# Side-chain requirements of a helical minibinder for a Thermotoga Rrf2 regulator

The site considered here, on an Rrf2 family transcriptional regulator from Thermotoga, posed a problem of mixed chemistry. Its helices and loops presented aromatic and aliphatic side chains alongside several arginines, so a binder had to balance the burial of nonpolar surface against the cost of stripping water from charged groups.

Target sequence: MFGKCQKHVRYALRLLVRLSLENRPMSSSELAEKELITRNFALKVLHYLKRSGLVNSIKGKNGGFVLAKSPDEISFLDVISVFEKDLVIVDCNSRCKNYRACRVKYFWNWLSDYLKDLFSNITIKDIASGTFTFHLEKLS

The starting binder had 66 residues and laid two helices across the site.

Starting sequence: SDASRRAFLRDLRRFFAPARRRAEALTGSILAEQPDEQDRREREEALARFDEFARRVLSFVSNVFS

This is the structural model for those sequences.
């Protein structure tokens, strides 16, 4: 079900943007302070981001969390995908026998793929700079 | 910036209107020449699911960029 992890996605974006702008290792305590969340919640989000390969941790007294990729290599879709595993509305498989139902499923799959493509073109660099937009595609 | 976020949300909302018209056209093309009540109910349900999905996407994007 789409959208059930929106708080995690919101703060994942904020943490990634912060790391992009500061461009230095930051502790979970410092990140939590700057984003006005608890340290425990920041760590939970950072844990998911680390497991997904979007951040790394650096050990030592000058360590902390850093981006694992350039900000222009981390898309909004990548961040969504850490927490929202499936944007597909209808699961179409080889058992679909009803042509009417299949045509509706093809539209839903097209819409899902279009939104994924749209979100894949927005990067952490775009969000951090505040210079992101998209253009409506004419459907008719 | 906040202006960019508002523009993105505005464009996404404007995308869903023509997307709904395309859903209406595609679901209308699956109706038989003389559609029965089940055909009409199935189309209404598909369009209602589209409307719910659009609301969820808009709410999600609005929330995550707030």
């Amino acid at each position: 079900m789409f959208g059930k992890c929106q708080k995690h996605v919101r703060y994942a974006l904020r943490l990634l943007v912060r790391l992009s702008l500061e461009n230095r290792p930051m502790s979970s305590s410092e990140l939590a302070e700057k984003e006005l969340i608890t340290r425990n919640f920041a760590l939970k989000v950072l844990h998911y981001l680390k497991r997904s390969g979007l951040v790394n941790s650096i050990k030592g007294k000058n360590g902390g969390f850093v981006l694992a990729k350039s900000p222009d290599e981390i898309s909004f879709l990548d961040v969504i995908s850490v927490f929202e595993k499936d944007l597909v509305i209808v699961d179409c498989n080889s058992r679909c026998k009803n042509y009417r139902a299949c045509r509706v499923k093809y539209f839903w799959n097209w819409l899902s793929d279009y939104l994924k493509d749209l979100f894949s073109n927005i990067t952490i660099k775009d969000i951090a700079s505040g210079t992101f937009t998209f253009h409506l595609e004419k459907l008719s | 910036s906040d202006a960019s976020r508002r523009a993105f949300l505005r464009d996404l909302r404007r995308f869903f209107a023509p997307a709904r018209r395309r859903a209406e056209a595609l679901t209308g093309s699956i109706l038989a020449e003389q559609p029965d009540e089940q055909d009409r109910r199935e189309r209404e349900e598909a369009l209602a699911r589209f409307d719910e999905f659009a609301r969820r996407v808009l709410s999600f994007v609005s929330n995550v960029f707030s």

All structures and binding effects described below were predicted by computation, and none was measured experimentally. Each variant carried one mutation in the binder and was compared with the current lead, initially the starting design.

## 1. F53M

Phe53, in the binder's second helix, rested against target Ile89, Trp108, Leu111 and Leu115. With methionine, predicted binding was essentially unchanged, and phenylalanine was retained. Met53 touched target Ile89, Val90 and Leu111, suggesting that a flexible nonpolar chain could stand in for the ring.

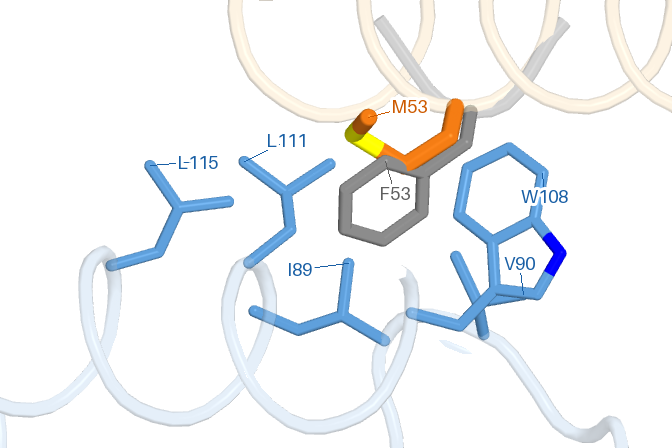
F53M with target Ile89, Val90, Trp108, Leu111 and Leu115, showing the old side chain in gray, the new in orange and target residues in blue. Each close-up shows one of several predicted models, with close polar atoms joined by dashes; the text follows the consensus of the predictions, so the two can differ.

## 2. F60I

Further along that helix, Phe60 contacted target Phe2, Gly3, Gln6, Val9 and Ile80. The isoleucine variant was predicted to bind about equally well and was not adopted. The binder shifted, placing Ile60 against target Phe2, Gln6, Val9, Arg10 and Phe76, which may have compensated for the smaller side chain.

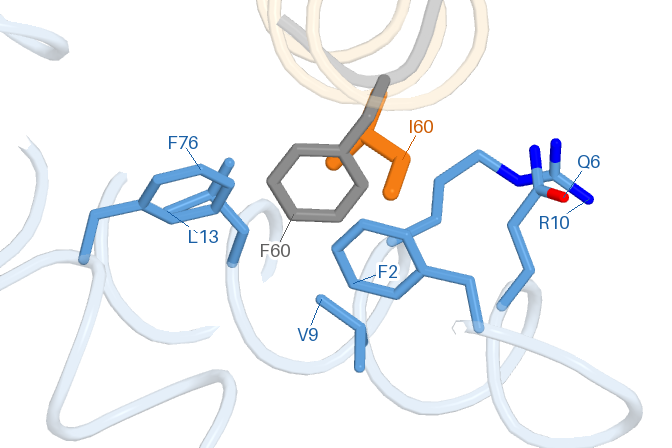
F60I near target Phe2, Gln6, Val9, Arg10 and Phe76, with the old binder superimposed on the new pose.

## 3. D39A

Asp39, in the second helix, formed a salt bridge with target Arg100. Predicted affinity rose with alanine, and this variant became the current lead. Ala39 packed against the same arginine, while binder Phe15 and Phe16 reached target Leu115 and binder Arg22 met target Trp110. The salt bridge may not have repaid the cost of desolvating aspartate, or the benefit may have come from the altered packing elsewhere.

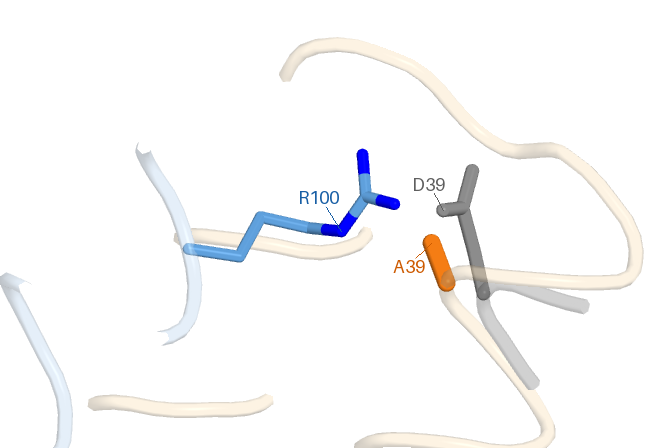
D39A beside target Arg100.

## 4. S4F

Early in the first helix, Ser4 hydrogen-bonded to the backbone of target Gly130 and touched Phe132. Phenylalanine gave stronger predicted binding and joined D39A in the current lead. Its ring lay against target Ile127, Gly130 and Phe132, where burying nonpolar surface probably outweighed the lost hydrogen bond.

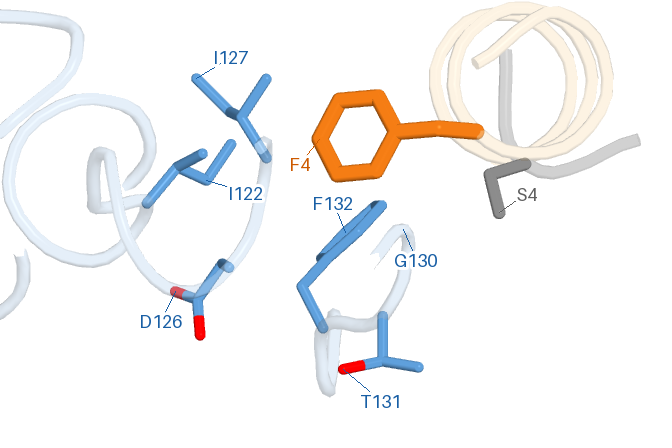
S4F among target Ile122, Asp126, Ile127, Gly130 and Phe132.

## 5. F15M

Phe15, in the first helix, sat against target Trp110, Leu111, Tyr114 and Leu139. Methionine made little difference to predicted affinity and was set aside. It contacted target Tyr114, Leu115 and Leu139, apparently exchanging one hydrophobic arrangement for a comparable one.

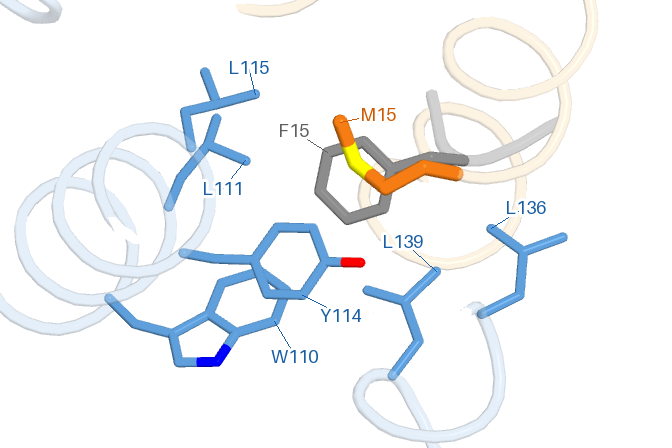
F15M with target Trp110, Leu111, Tyr114, Leu115 and Leu139.

## 6. F4L

Binder Phe4, which covered target Ile127, Gly130 and Phe132, was changed to leucine. Predicted binding held steady, so Phe4 stayed. Leu4 still reached target Ile127 and Phe132, implying that hydrophobic bulk mattered more here than aromaticity.

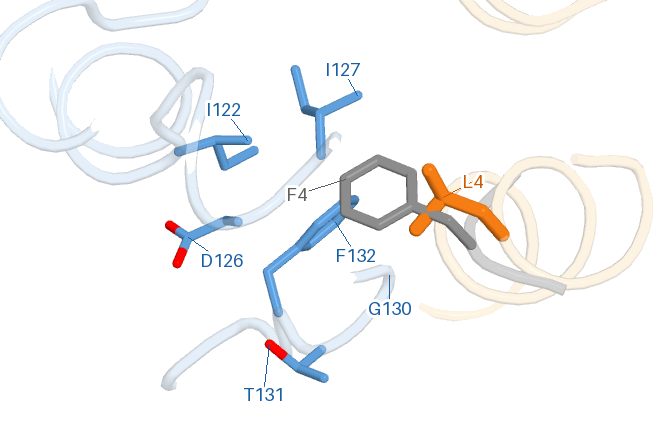
F4L near target Ile127, Gly130 and Phe132.

## 7. F8H

Phe8, in the first helix, nestled among target Phe76, Phe119, Ile122 and Phe132. The histidine variant was predicted to bind worse and was dropped. His8 made no persistent contact with the target, probably because its smaller, polar ring was poorly suited to such nonpolar surroundings.

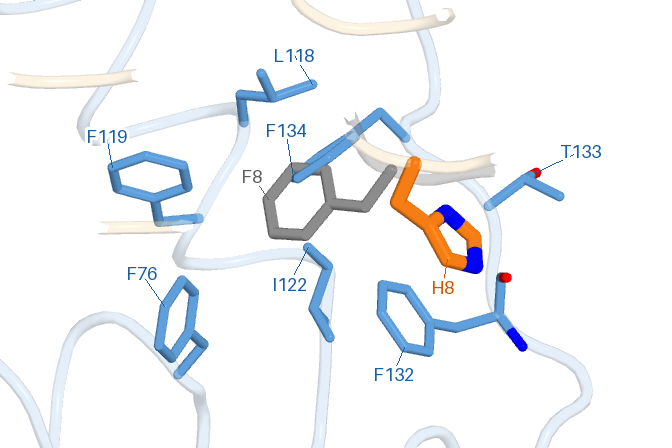
F8H among target Phe76, Phe119, Ile122 and Phe132.

## 8. F50W

From the second helix, Phe50 engaged target Phe107, Trp108 and Leu111. Predicted affinity fell sharply with tryptophan, and the mutation was rejected. Trp50 kept the aromatic partners but lost target Leu111. Elsewhere, binder Ala19 left target Trp110, and binder Asn63 lost its hydrogen bond to target Gln6. The larger ring may have disturbed the seating of both helices, although these modest changes did not fully explain so large a penalty.

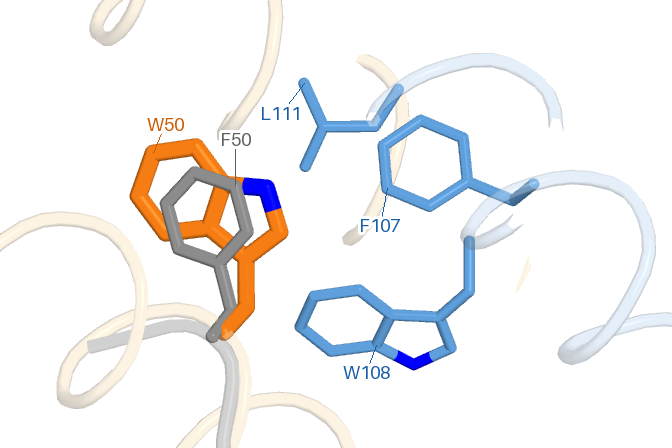
F50W with target Phe107, Trp108 and Leu111.

## 9. F15L

Leucine was substituted for binder Phe15, whose partners were target Trp110, Leu111, Tyr114 and Leu139. No appreciable change in predicted binding followed, and the current lead stood. Leu15 touched only target Tyr114 and Leu115. Together with F15M, this suggested a position tolerant of different nonpolar shapes.

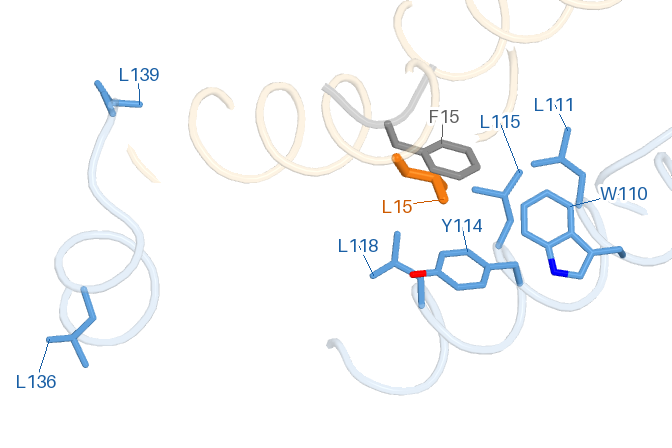
F15L near target Trp110, Leu111, Tyr114, Leu115 and Leu139.

## 10. F60I

This mutation recurred in a binder now carrying D39A and S4F, where Phe60 still met target Phe2, Gly3, Gln6, Val9 and Ile80. Predicted binding was weaker, so phenylalanine was kept. Ile60 reached only target Phe2, and binder Arg49 and Phe53 both lost target Trp108. The replacement contacts seen in variant 2 were absent, suggesting that tolerance of isoleucine depended on how the rest of the binder settled.

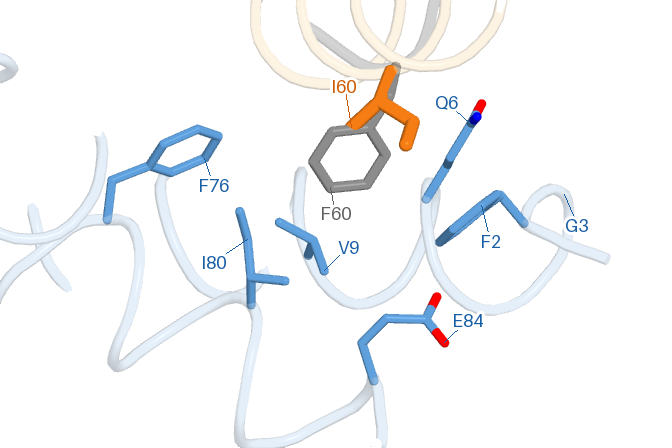
F60I with target Phe2, Gly3, Gln6, Val9 and Ile80.

## 11. D11M

Asp11, in the first helix, touched target Phe134. The methionine variant matched the current lead in predicted affinity and was not carried forward. Met11 spread across target Leu118, Phe132, Phe134 and Leu136, but wider nonpolar contact alone seemed to bring no net benefit.

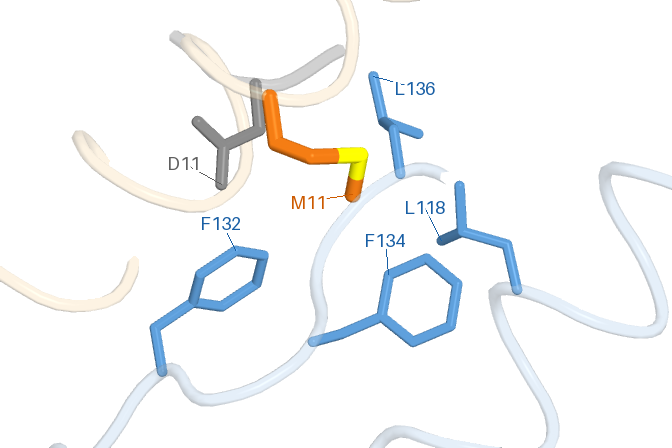
D11M among target Leu118, Phe132, Phe134 and Leu136.

## 12. D11L

The same aspartate, adjacent to target Phe134, was replaced with leucine. Predicted binding stayed level, leaving Asp11 in place. Leu11 found the same partners as methionine, and any gain may have been offset by losses elsewhere, including the contact between binder Phe50 and target Trp108.

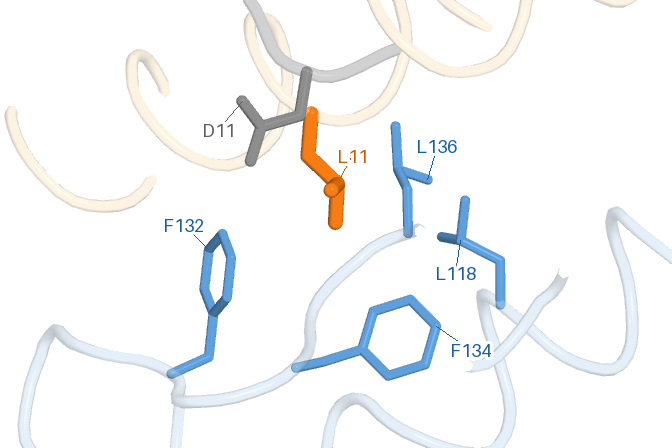
D11L with target Leu118, Phe132, Phe134 and Leu136.

## 13. N63Q

Near the end of the second helix, Asn63 hydrogen-bonded to target Gln6 and Arg10. Glutamine left predicted affinity much as it was and was not kept. Gln63 leaned on target Gln6 and bonded to Arg10 through the backbone, so the exact side-chain hydrogen bonds appeared dispensable.

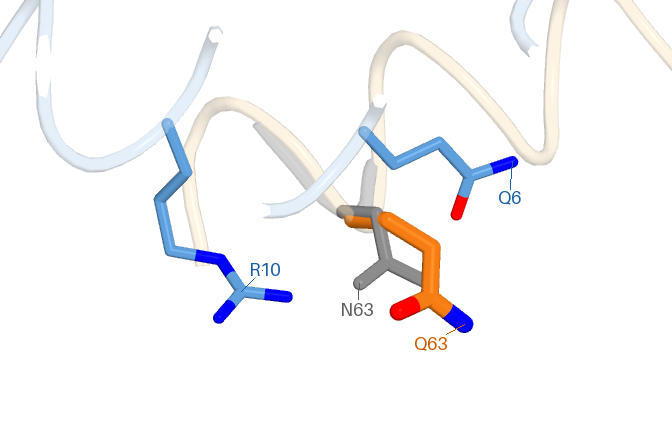
N63Q beside target Gln6 and Arg10.

## 14. R49M

Arg49, in the second helix, lay against target Trp108. With methionine, the design was predicted to bind similarly, and arginine remained. Met49 preserved that contact, which probably relied more on the side chain's nonpolar length than on its charge.

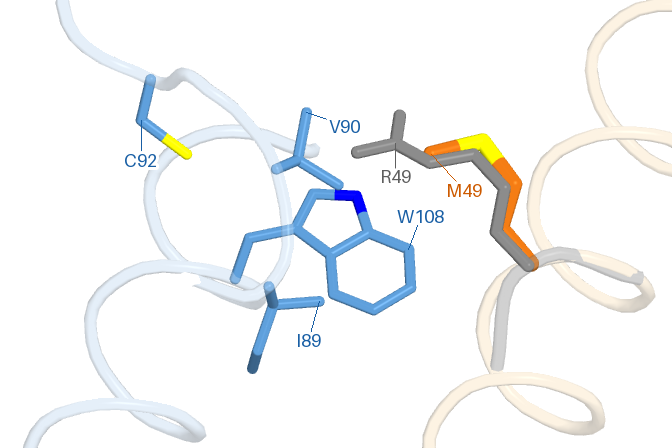
R49M near target Ile89, Val90, Cys92 and Trp108.

## 15. L26E

Leu26, in the first helix, only grazed target Arg103, Val104 and Phe107. Glutamate weakened predicted binding and was discarded. Glu26 formed no lasting target contact, even with the nearby arginine. A carboxylate may have been costly beside the nonpolar valine and phenylalanine.

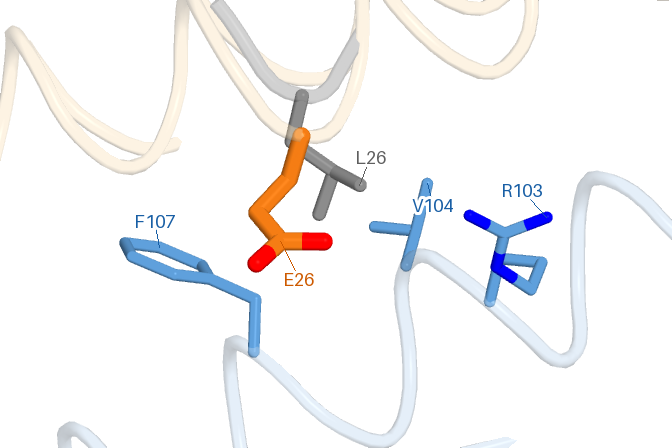
L26E with target Arg103, Val104 and Phe107.

## 16. S59Q

Ser59, in the second helix, had no consistent partner on the target. Predicted affinity scarcely moved with glutamine, and serine was retained. Gln59 also lacked a partner, in keeping with a position peripheral to the interface.

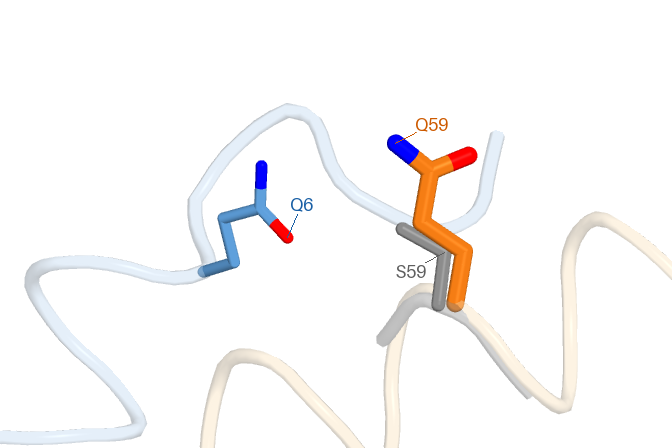
S59Q near target Gln6.

## 17. R43E

Arg43, also in the second helix, made no sustained target contact. Reversing its charge lowered predicted affinity, and the current lead was unchanged. Glu43 did not engage the target either, so direct contacts did not explain the result. Longer-range electrostatics or effects within the binder were possible causes.

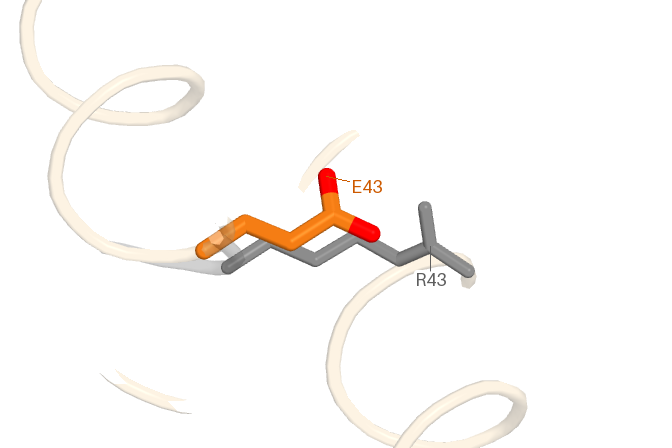
R43E, with no target residue close enough to be drawn.

## 18. D11H

Histidine replaced binder Asp11, which rested on target Phe134. This variant was predicted to bind better and became the current lead. His11 contacted target Leu118, Phe132, Phe134 and Leu136, as methionine and leucine had, but also hydrogen-bonded to target Tyr114. Since neither nonpolar residue had helped, that bond combined with ring packing was the likeliest explanation.

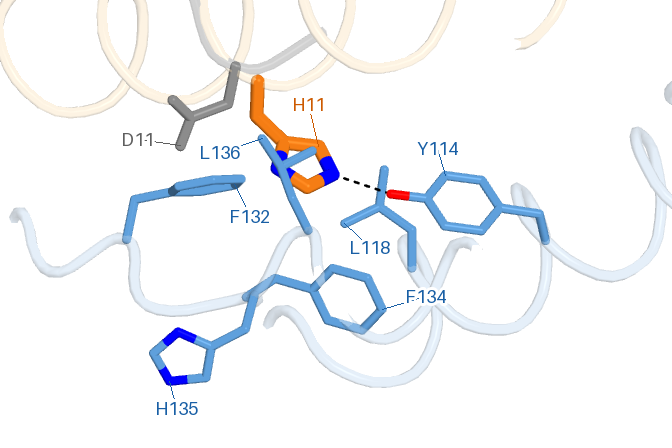
D11H with target Tyr114, Leu118, Phe132, Phe134 and Leu136.

## The preferred design and the demands of the site

Variant 18, combining S4F, D11H and D39A, was the best overall. Its predicted binding was far stronger than that of the starting design, and its interface was modelled with confidence.

Final sequence: SDAFRRAFLRHLRRFFAPARRRAEALTGSILAEQPDEQARREREEALARFDEFARRVLSFVSNVFS

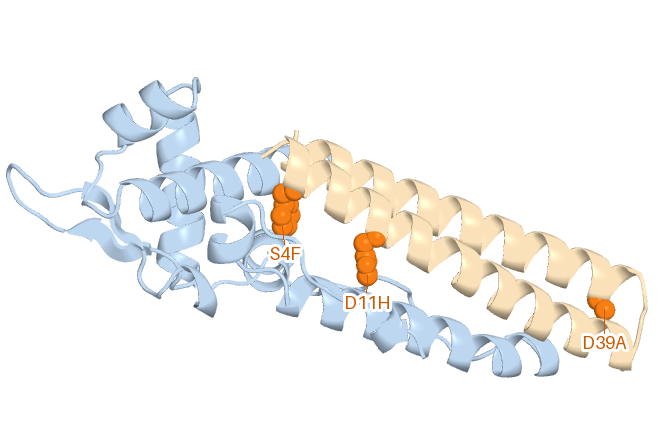
The whole final complex, with the target in pale blue, the binder in pale orange and side chains that differ from the start as orange spheres.

The predictions favored a hydrophobic face spanning both binder helices, anchored by phenylalanines. Binder Phe8 occupied the cluster around target Phe76 and Phe119, binder Phe50 fitted against target Phe107, Trp108 and Leu111, and binder Phe60 covered the target's amino-terminal helix. Other binder positions were less selective, accepting phenylalanine or leucine at 4, either of these or methionine at 15, and phenylalanine or methionine at 53.

The predicted value of polar groups depended on their setting. Histidine was favored at binder position 11, where it could both pack and bond to target Tyr114, whereas alanine was preferred to a salt-bridging aspartate at 39. Positions 49, 59 and 63 were indifferent to the mutations tried. The predictions argued against a polar ring at 8, a larger ring at 50, a smaller branched residue at 60, and glutamate at either 26 or 43.